Client: The target is the bacterial phosphocarrier protein HPr: MISKQIIVENKTGIHARPAAVFVKTAASFKSNITVSKDGRTGNAKSMINILSLGLTKGSSITISAEGEDEKAAVDALIKLVESKFGEE

The starting nanobody is: QWQLVESGGGLVQAGGSLRLSCTASGFIISKYPSGWYRQTAGNEREWVAFINTSGGRNYADSVEGRFTISRDNAKNTVYLQMNSLKPEDTAVYYCAADNNKPRSTDDSEYWGQGTPVTVSS

The two are predicted to dock like this:
């Protein structure tokens, strides 16, 4: 299992469109992937779980993956969050 | 036990409308975030719409402006109003609700059995 912490810095946070991109990216990997905020954990491959977490700008989140492609999965999702989903 | 039952699917011509219903039993649907997914044969489920406990709503780009999610708390029911339907909206539609177990590694969603929608050209 690999975990990395990151702060959500894009203006709109991970909601609606950014969440769809995040979840679609997560779904392309075979690993079990979760996102945690403030002790709450959601399945990164579930739109409802991700939207329920309320991942607004400034949120400190932990992305965790366990599986054969766990490193690639975490790396891809971290890069996606760092890119601010193409937002400011 | 928690149960979700979808209804309202059927055959409709392109440009038409359908309203899907998702009735919950065993729990109060308004206490949990919920939404709709859809699935075509041979593909993974695609998220369609979301409504949170406060009434905030989110939609997939492919349906925004055409679909509306709503909730009737008195009937313990979540709706998906689908307007301006296109053949590419053809799928089995599933209702889902978050079971509010944020510290579990188990699947935290409950799913209905699905209601099929076919949009003919």
């Amino acid at each position: 299992m690999i975990s990395k912490q990151i702060i959500v810095e894009n203006k709109t946070g991970i909601h609606a469109r950014p969440a769809a991109v995040f979840v679609k990216t997560a779904a392309s990997f075979k690993s079990n992937i979760t996102v945690s905020k403030d002790g709450r954990t959601g399945n990164a491959k579930s739109m409802i779980n991700i939207l329920s977490l309320g991942l607004t700008k400034g949120s400190s989140i932990t992305i965790s993956a366990e599986g054969e492609d766990e490193k690639a999965a975490v790396d891809a999702l971290i890069k996606l969050v760092e890119s601010k989903f193409g937002e400011e | 036990q928690w149960q979700l039952v979808e209804s309202g699917g059927g055959l409709v011509q392109a440009g038409g409308s359908l309203r899907l219903s998702c009735t919950a039993s065993g729990f109060i649907i308004s206490k949990y975030p919920s939404g709709w997914y859809r699935q075509t044969a041979g593909n993974e489920r695609e998220w369609v719409a979301f409504i949170n406990t406060s009434g905030g709503r989110n939609y997939a780009d492919s349906v925004e402006g055409r679909f509306t999610i709503s909730r009737d708390n008195a009937k313990n029911t979540v709706y998906l109003q689908m307007n301006s339907l296109k053949p590419e909206d053809t799928a089995v539609y599933y209702c889902a609700a978050d079971n509010n177990k944020p510290r579990s590694t188990d699947d935290s969603e409950y799913w209905g059995q699905g209601t099929p929608v076919t949009v003919s050209s």

Both chains are numbered sequentially, without antibody numbering. How does the binder sit?

Consultant: Every structure and binding effect discussed here is computed, not measured. The binder's Tyr37, Trp47 and Phe50 cover a hydrophobic helical patch formed by target Met47, Ile48 and Leu51. Binder Pro33 rests on target Ser52, and binder Asn58 on target Ala16 and Leu51. Binder Asp61 forms a salt bridge with target Arg17. In CDR3, Asp98, Ser108 and Glu109 hydrogen-bond to target Ser52, Asn49 and Ser46, respectively. Each candidate is built on the incumbent, the best design so far, and compared with it.

Client: True or false: G35F with A96F costs some binding.

Consultant: True, predicted binding drops. These small CDR1 and CDR3 residues only graze target Ile48, and with both enlarged there is no reliable pose. There may be too little room for two rings.

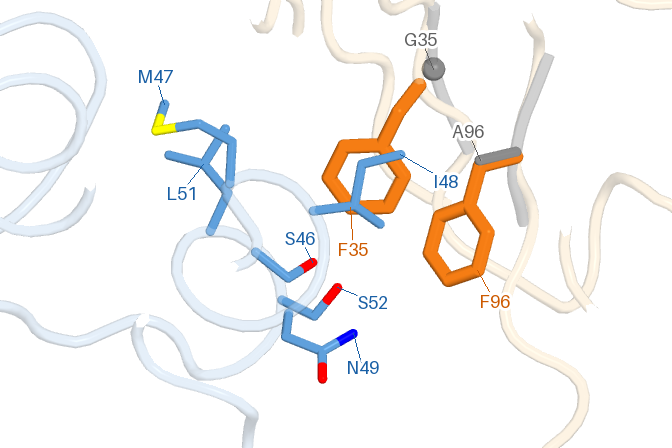
G35F and A96F, overlaid on the earlier pose near target Ile48, with old side chains gray, new ones orange and target residues blue. The close-ups each come from a single predicted structure, whose polar contacts are dashed; the description keeps to bonds found in a majority of the models.

Client: Does F50I with D98I weaken or strengthen the grip?

Consultant: It weakens the predicted grip. In CDR2, Phe50 spans target Ile48, Leu51 and Ser52, while binder Asp98 bonds to that serine. Isoleucine offers neither a broad ring nor a polar group, but the candidate's placement is uncertain, so the cause is too.

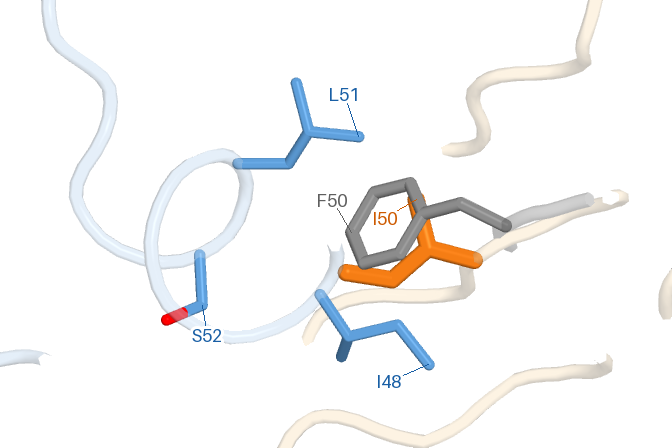
F50I beside target Ile48, Leu51 and Ser52.

Client: What's the binding outcome of F50S with R103P?

Consultant: A predicted reduction, with no dependable pose. Serine removes the binder's ring from the hydrophobic patch. Binder Arg103 has no stable partner here, though proline could still distort CDR3.

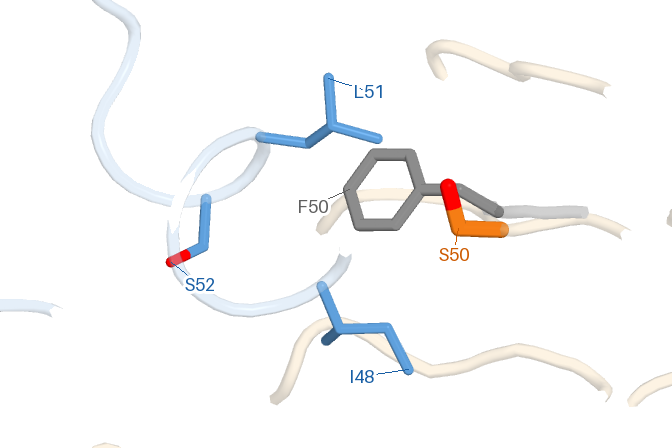
F50S with target Ile48, Leu51 and Ser52.

Client: Is it true that S34M with N58W loses binding?

Consultant: Yes, as modelled. In CDR1, Ser34 skims target Ile48, and in CDR2, Asn58 lies against target Ala16 and Leu51. Both replacements are much bulkier, so crowding is plausible, although no trustworthy pose confirms it.

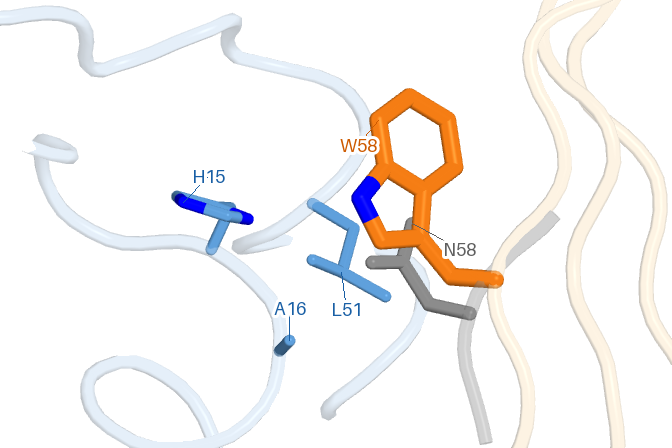
N58W near target His15, Ala16 and Leu51.

Client: Does P33Y with F50M loosen or tighten the hold?

Consultant: It is expected to loosen it. Binder Pro33 and Phe50 both lean on target Ser52, and their replacements cannot be placed reliably. Losing proline's rigidity in CDR1 or the flat ring in CDR2 could each matter.

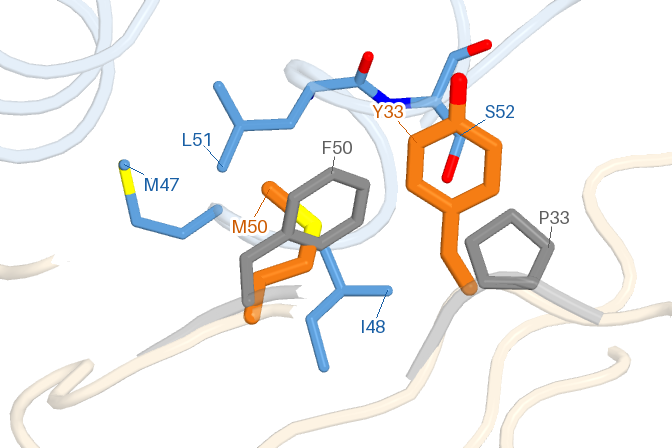
P33Y and F50M overlaid on the earlier pose, by target Met47, Ile48, Leu51 and Ser52.

Client: What comes of N58I with S104T?

Consultant: A predicted improvement, and both carry forward. Binder Ile58 still meets target Ala16 and Leu51, nonpolar neighbors that probably suit it better than an amide. Binder Thr104 has no lasting contact, but nearby Thr105 now touches target Asn43, and binder Ser108 moves its side-chain hydrogen bond from target Asn49 to Asn43. Either substitution could be responsible.

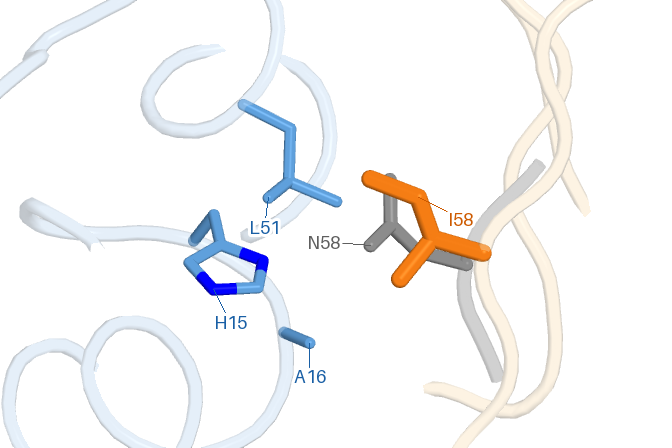
N58I beside target His15, Ala16 and Leu51.

Client: True or false: P33L with S34W sacrifices binding.

Consultant: True, and the predicted loss is large. Binder Pro33 sits on target Ser52, with binder Ser34 at the edge of target Ile48. Enlarging both may deform CDR1, but no clear pose emerges.

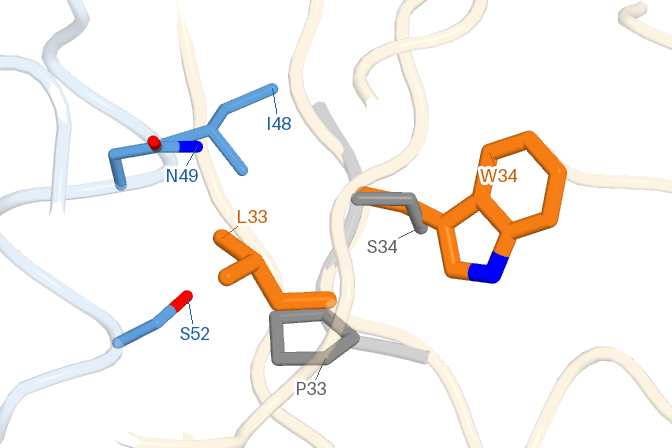
P33L and S34W overlaid on the earlier pose, near target Ile48, Asn49 and Ser52.

Client: Is the grip weaker or stronger with D98L and E109M?

Consultant: Far weaker, by prediction. These CDR3 carboxylates hydrogen-bond to target Ser52 and Ser46, which the nonpolar replacements cannot reproduce. Without a credible pose, it is unclear whether those bonds explain the loss.

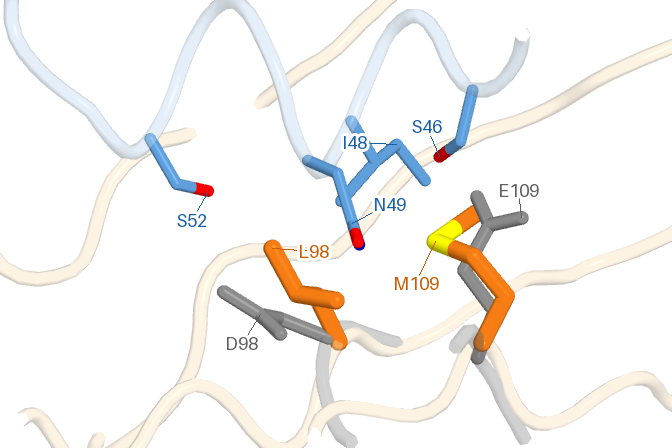
D98L and E109M overlaid on the earlier pose, by target Ser46, Ile48, Asn49 and Ser52.

Client: What's the outcome of S108G with E109L?

Consultant: Better computed binding, making this the incumbent. At binder position 109, a hydrogen bond to target Ser46 gives way to leucine against target Ile48, plausibly extending the hydrophobic interface. Binder Gly108 and Thr105 lose touch with target Asn43, while binder Arg103 reaches target Asn49 and binder Asp107 engages target Ser46 and Asn49. Contacts shift along the loop, so the gain belongs to the pair.

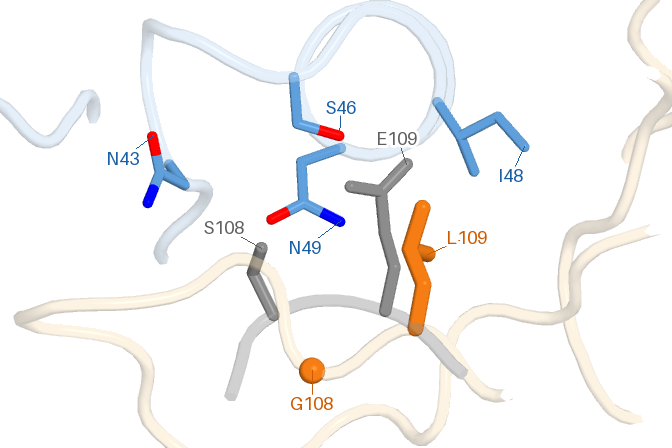
S108G and E109L among target Asn43, Ser46, Ile48 and Asn49.

Client: True or false: Y32R with L109E costs binding.

Consultant: True, the predicted cost is heavy. Binder position 32, in CDR1, has no consistent contact either way. Binder Glu109 still lies on target Ile48, probably a poor setting for a charge. The binder also loses its salt bridge to target Arg17, its hydrogen bond to target Ser52 and packing against target Asn49.

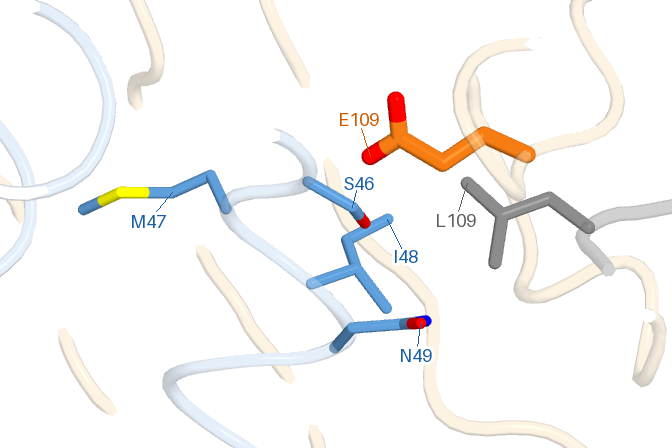
L109E near target Ser46, Met47, Ile48 and Asn49.

Client: Does R103Y with T104H weaken or strengthen binding?

Consultant: It greatly weakens predicted binding. Binder Arg103 bonds to the backbone of target Thr41 and lies against target Gly42 and Asn49, whereas tyrosine merely brushes that threonine. Binder His104 loses faint contacts with target Asn32 and Thr34. Arginine's reach and hydrogen-bond donors may be what is missing.

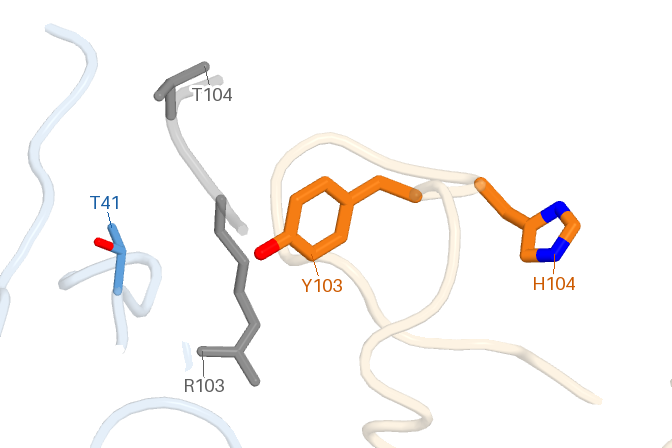
R103Y and T104H near target Thr41, with the old binder overlaid on the new pose.

Client: How does F50L with D98Q fare?

Consultant: Predicted binding falls steeply, and the pose is unresolved. Leucine may cover target Ile48, Leu51 and Ser52 less fully than binder Phe50 does. Glutamine removes the charge of binder Asp98, which in this incumbent bonds to target Asn49 and Ser52.

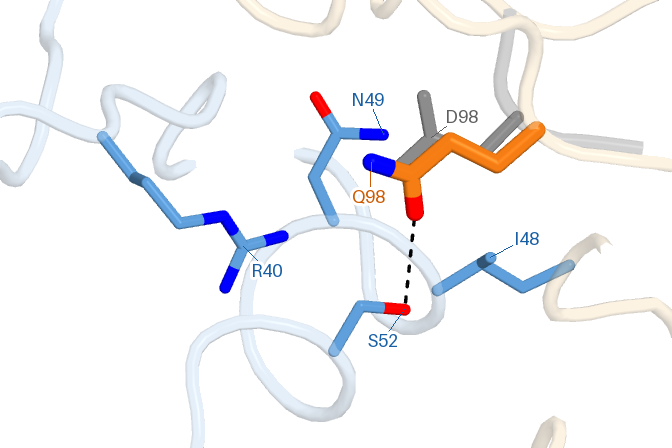
D98Q with target Arg40, Ile48, Asn49 and Ser52.

Client: True or false: Y32R with G108S costs binding.

Consultant: False; it gains predicted binding and becomes the incumbent. Binder Ser108 settles against target Asn43, where glycine offers no side chain, and binder Arg32 still has no regular partner. CDR3 adds contacts from Arg103 to target Thr41 and from the Thr104 backbone to target Asn32, plus a salt bridge from Asp106 to target Lys45. These apparently outweigh the losses, including binder Asp98's bond to target Ser52. Since Y32R is tolerated here, L109E looks the likelier cause of that earlier pair's decline.

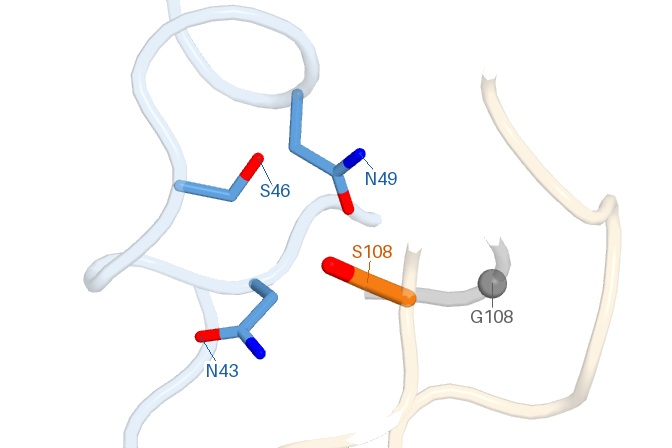
G108S beside target Asn43, Ser46 and Asn49.

Client: Does N52D with D106K loosen or tighten the grip?

Consultant: It loosens the modelled grip. Binder Lys106 keeps the backbone bond to target Asn43 but loses the salt bridge, presumably because target Lys45 is also positive. In CDR2, Asp52 gives up a glancing contact with target Ser52.

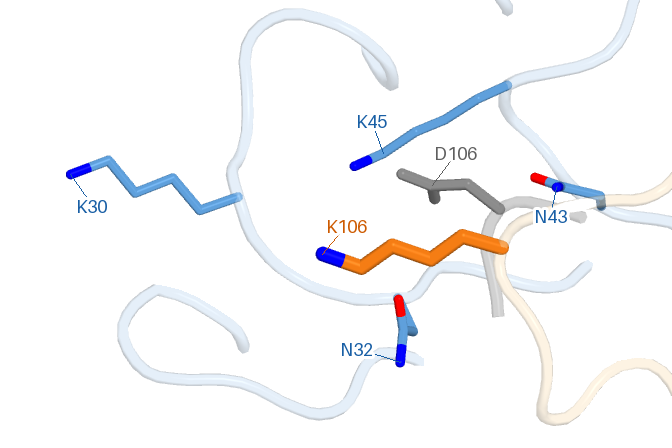
D106K near target Lys30, Asn32, Asn43 and Lys45.

Client: What's the outcome of I58N with N99R?

Consultant: A large predicted reduction. Binder Ile58 covers target His15, Ala16 and Leu51, while asparagine reaches only the leucine, suggesting this site prefers a hydrophobic side chain. Binder Arg99 finds no partner but may disturb CDR3, which loses contacts with target Asn32, Thr41 and Gly42.

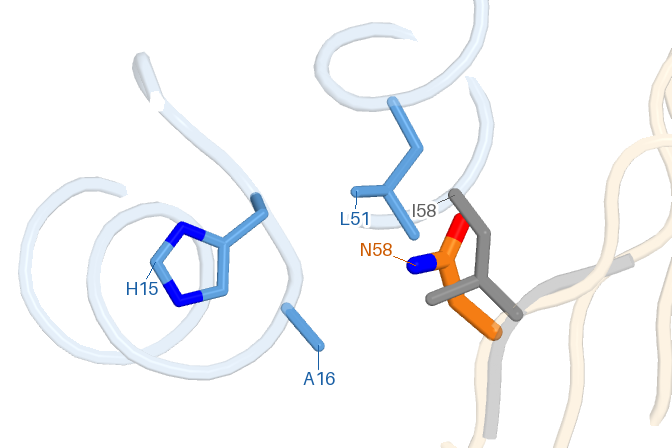
I58N with target His15, Ala16 and Leu51.

Client: Is it true that S108N with L109G gives up binding?

Consultant: Yes, a great deal in the prediction. Binder Ser108 and Leu109 fit against target Asn43 and Ile48, respectively. Glycine removes the hydrophobic side chain and may slacken the loop, though there is no firm pose to check.

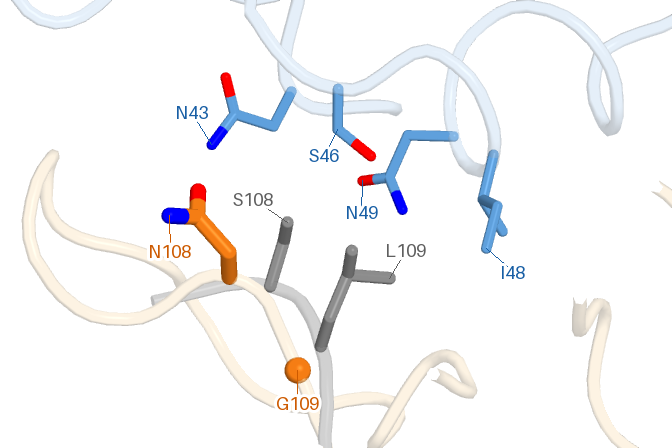
S108N and L109G overlaid on the earlier pose, by target Asn43, Ser46, Ile48 and Asn49.

Client: Is binding weaker or stronger with N52R and D106K?

Consultant: Much weaker, as computed. Binder Arg52 gains a hydrogen bond to the backbone of target Leu51, but binder Lys106 loses both the bridge to target Lys45 and the bond to target Asn43. Both candidates carrying D106K decline, which points toward the charge reversal without isolating it.

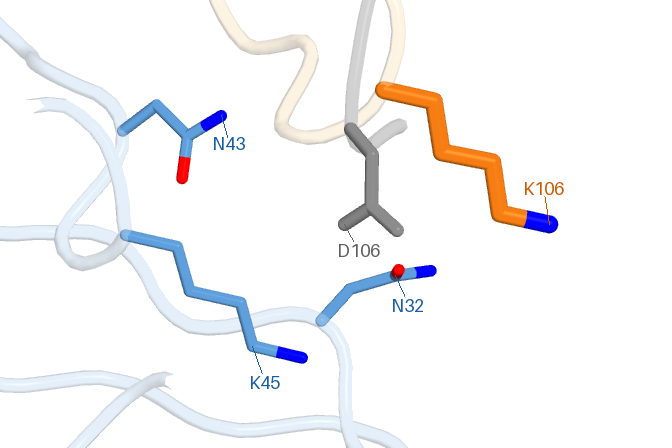
D106K beside target Asn32, Asn43 and Lys45.

Client: What follows from R103Y with T105S?

Consultant: A sharp drop in expected binding. Binder Tyr103 lies across target Asn32, Ile33, Thr34 and Asn43, and binder Ser105 meets target Asn32. However, arginine's hydrogen bonds to target Thr41 and Asn49 vanish, as do the polar links from binder Thr104 and Asp106. The new packing seems a poor exchange for that network.

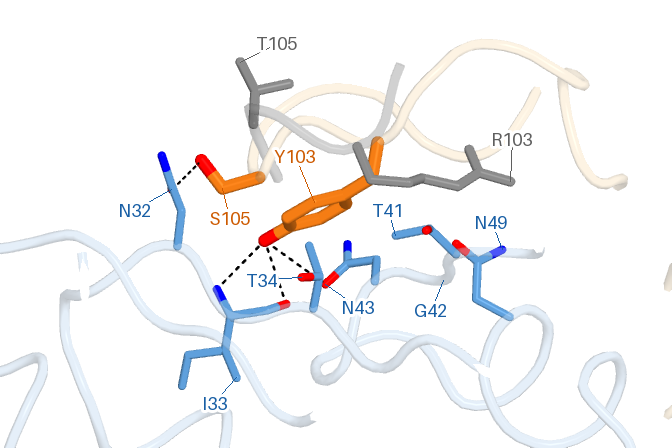
R103Y and T105S among target Asn32, Thr34, Thr41, Asn43 and Asn49.

Client: True or false: S34A with S108K reduces binding.

Consultant: True, by a wide predicted margin. Binder Ala34 grazes target Ile48 just as serine does. Binder Lys108 bonds to the backbone of target Thr41, but CDR3 loses a backbone bond to target Asn32 and the bridge to target Lys45. The long, charged side chain may displace the loop.

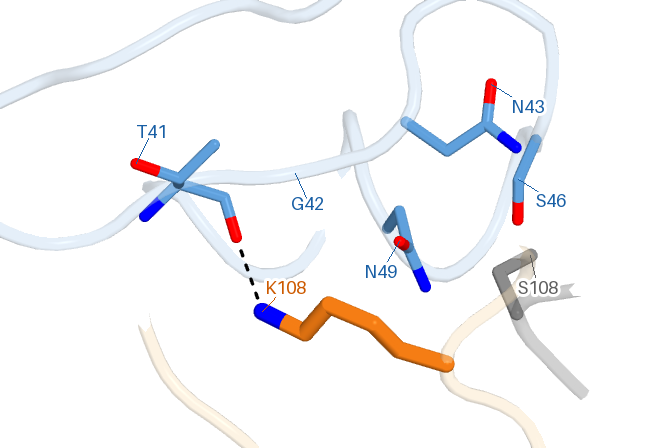
S108K near target Thr41, Gly42, Asn43, Ser46 and Asn49.

Client: Which design ranks highest overall?

Consultant: The one carrying Y32R, N58I, S104T and E109L, with serine back at position 108. Its predicted binding is far better than the starting design's, and its interface is modelled with confidence.

Its sequence is: QWQLVESGGGLVQAGGSLRLSCTASGFIISKRPSGWYRQTAGNEREWVAFINTSGGRIYADSVEGRFTISRDNAKNTVYLQMNSLKPEDTAVYYCAADNNKPRTTDDSLYWGQGTPVTVSS

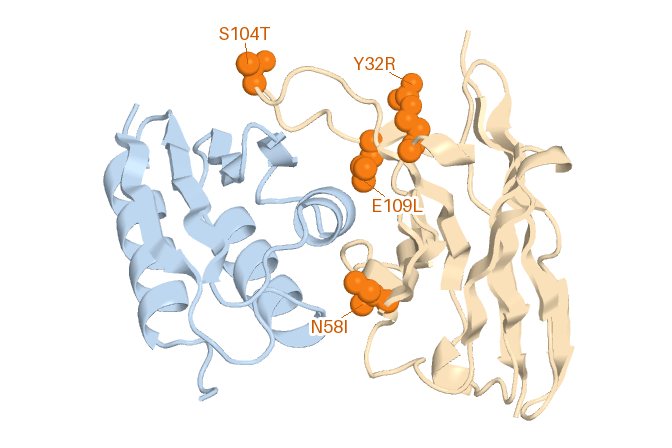
The whole final complex, with the target pale blue, the binder pale orange and side chains that differ from the start as orange spheres.

Client: What does this target want from a binder?

Consultant: The predictions favor hydrophobic cover for target Met47, Ile48 and Leu51, supplied by the binder's aromatic Tyr37, Trp47 and Phe50 and aliphatic Ile58 and Leu109, with binder Pro33 against target Ser52. Around that core they favor complementary polar groups: binder Asp61 and Asp106 opposite target Arg17 and Lys45, binder Arg103 reaching target Thr41 and Asn49, and a small serine at binder position 108 beside target Asn43.

They disfavor candidates that replace binder Phe50, Asp98 or Arg103, add bulk at binder positions 33 to 35 or 96, put lysine at 106 or 108, or trade Leu109 for glutamate or glycine. Because the substitutions come in pairs, each single-position preference remains an inference.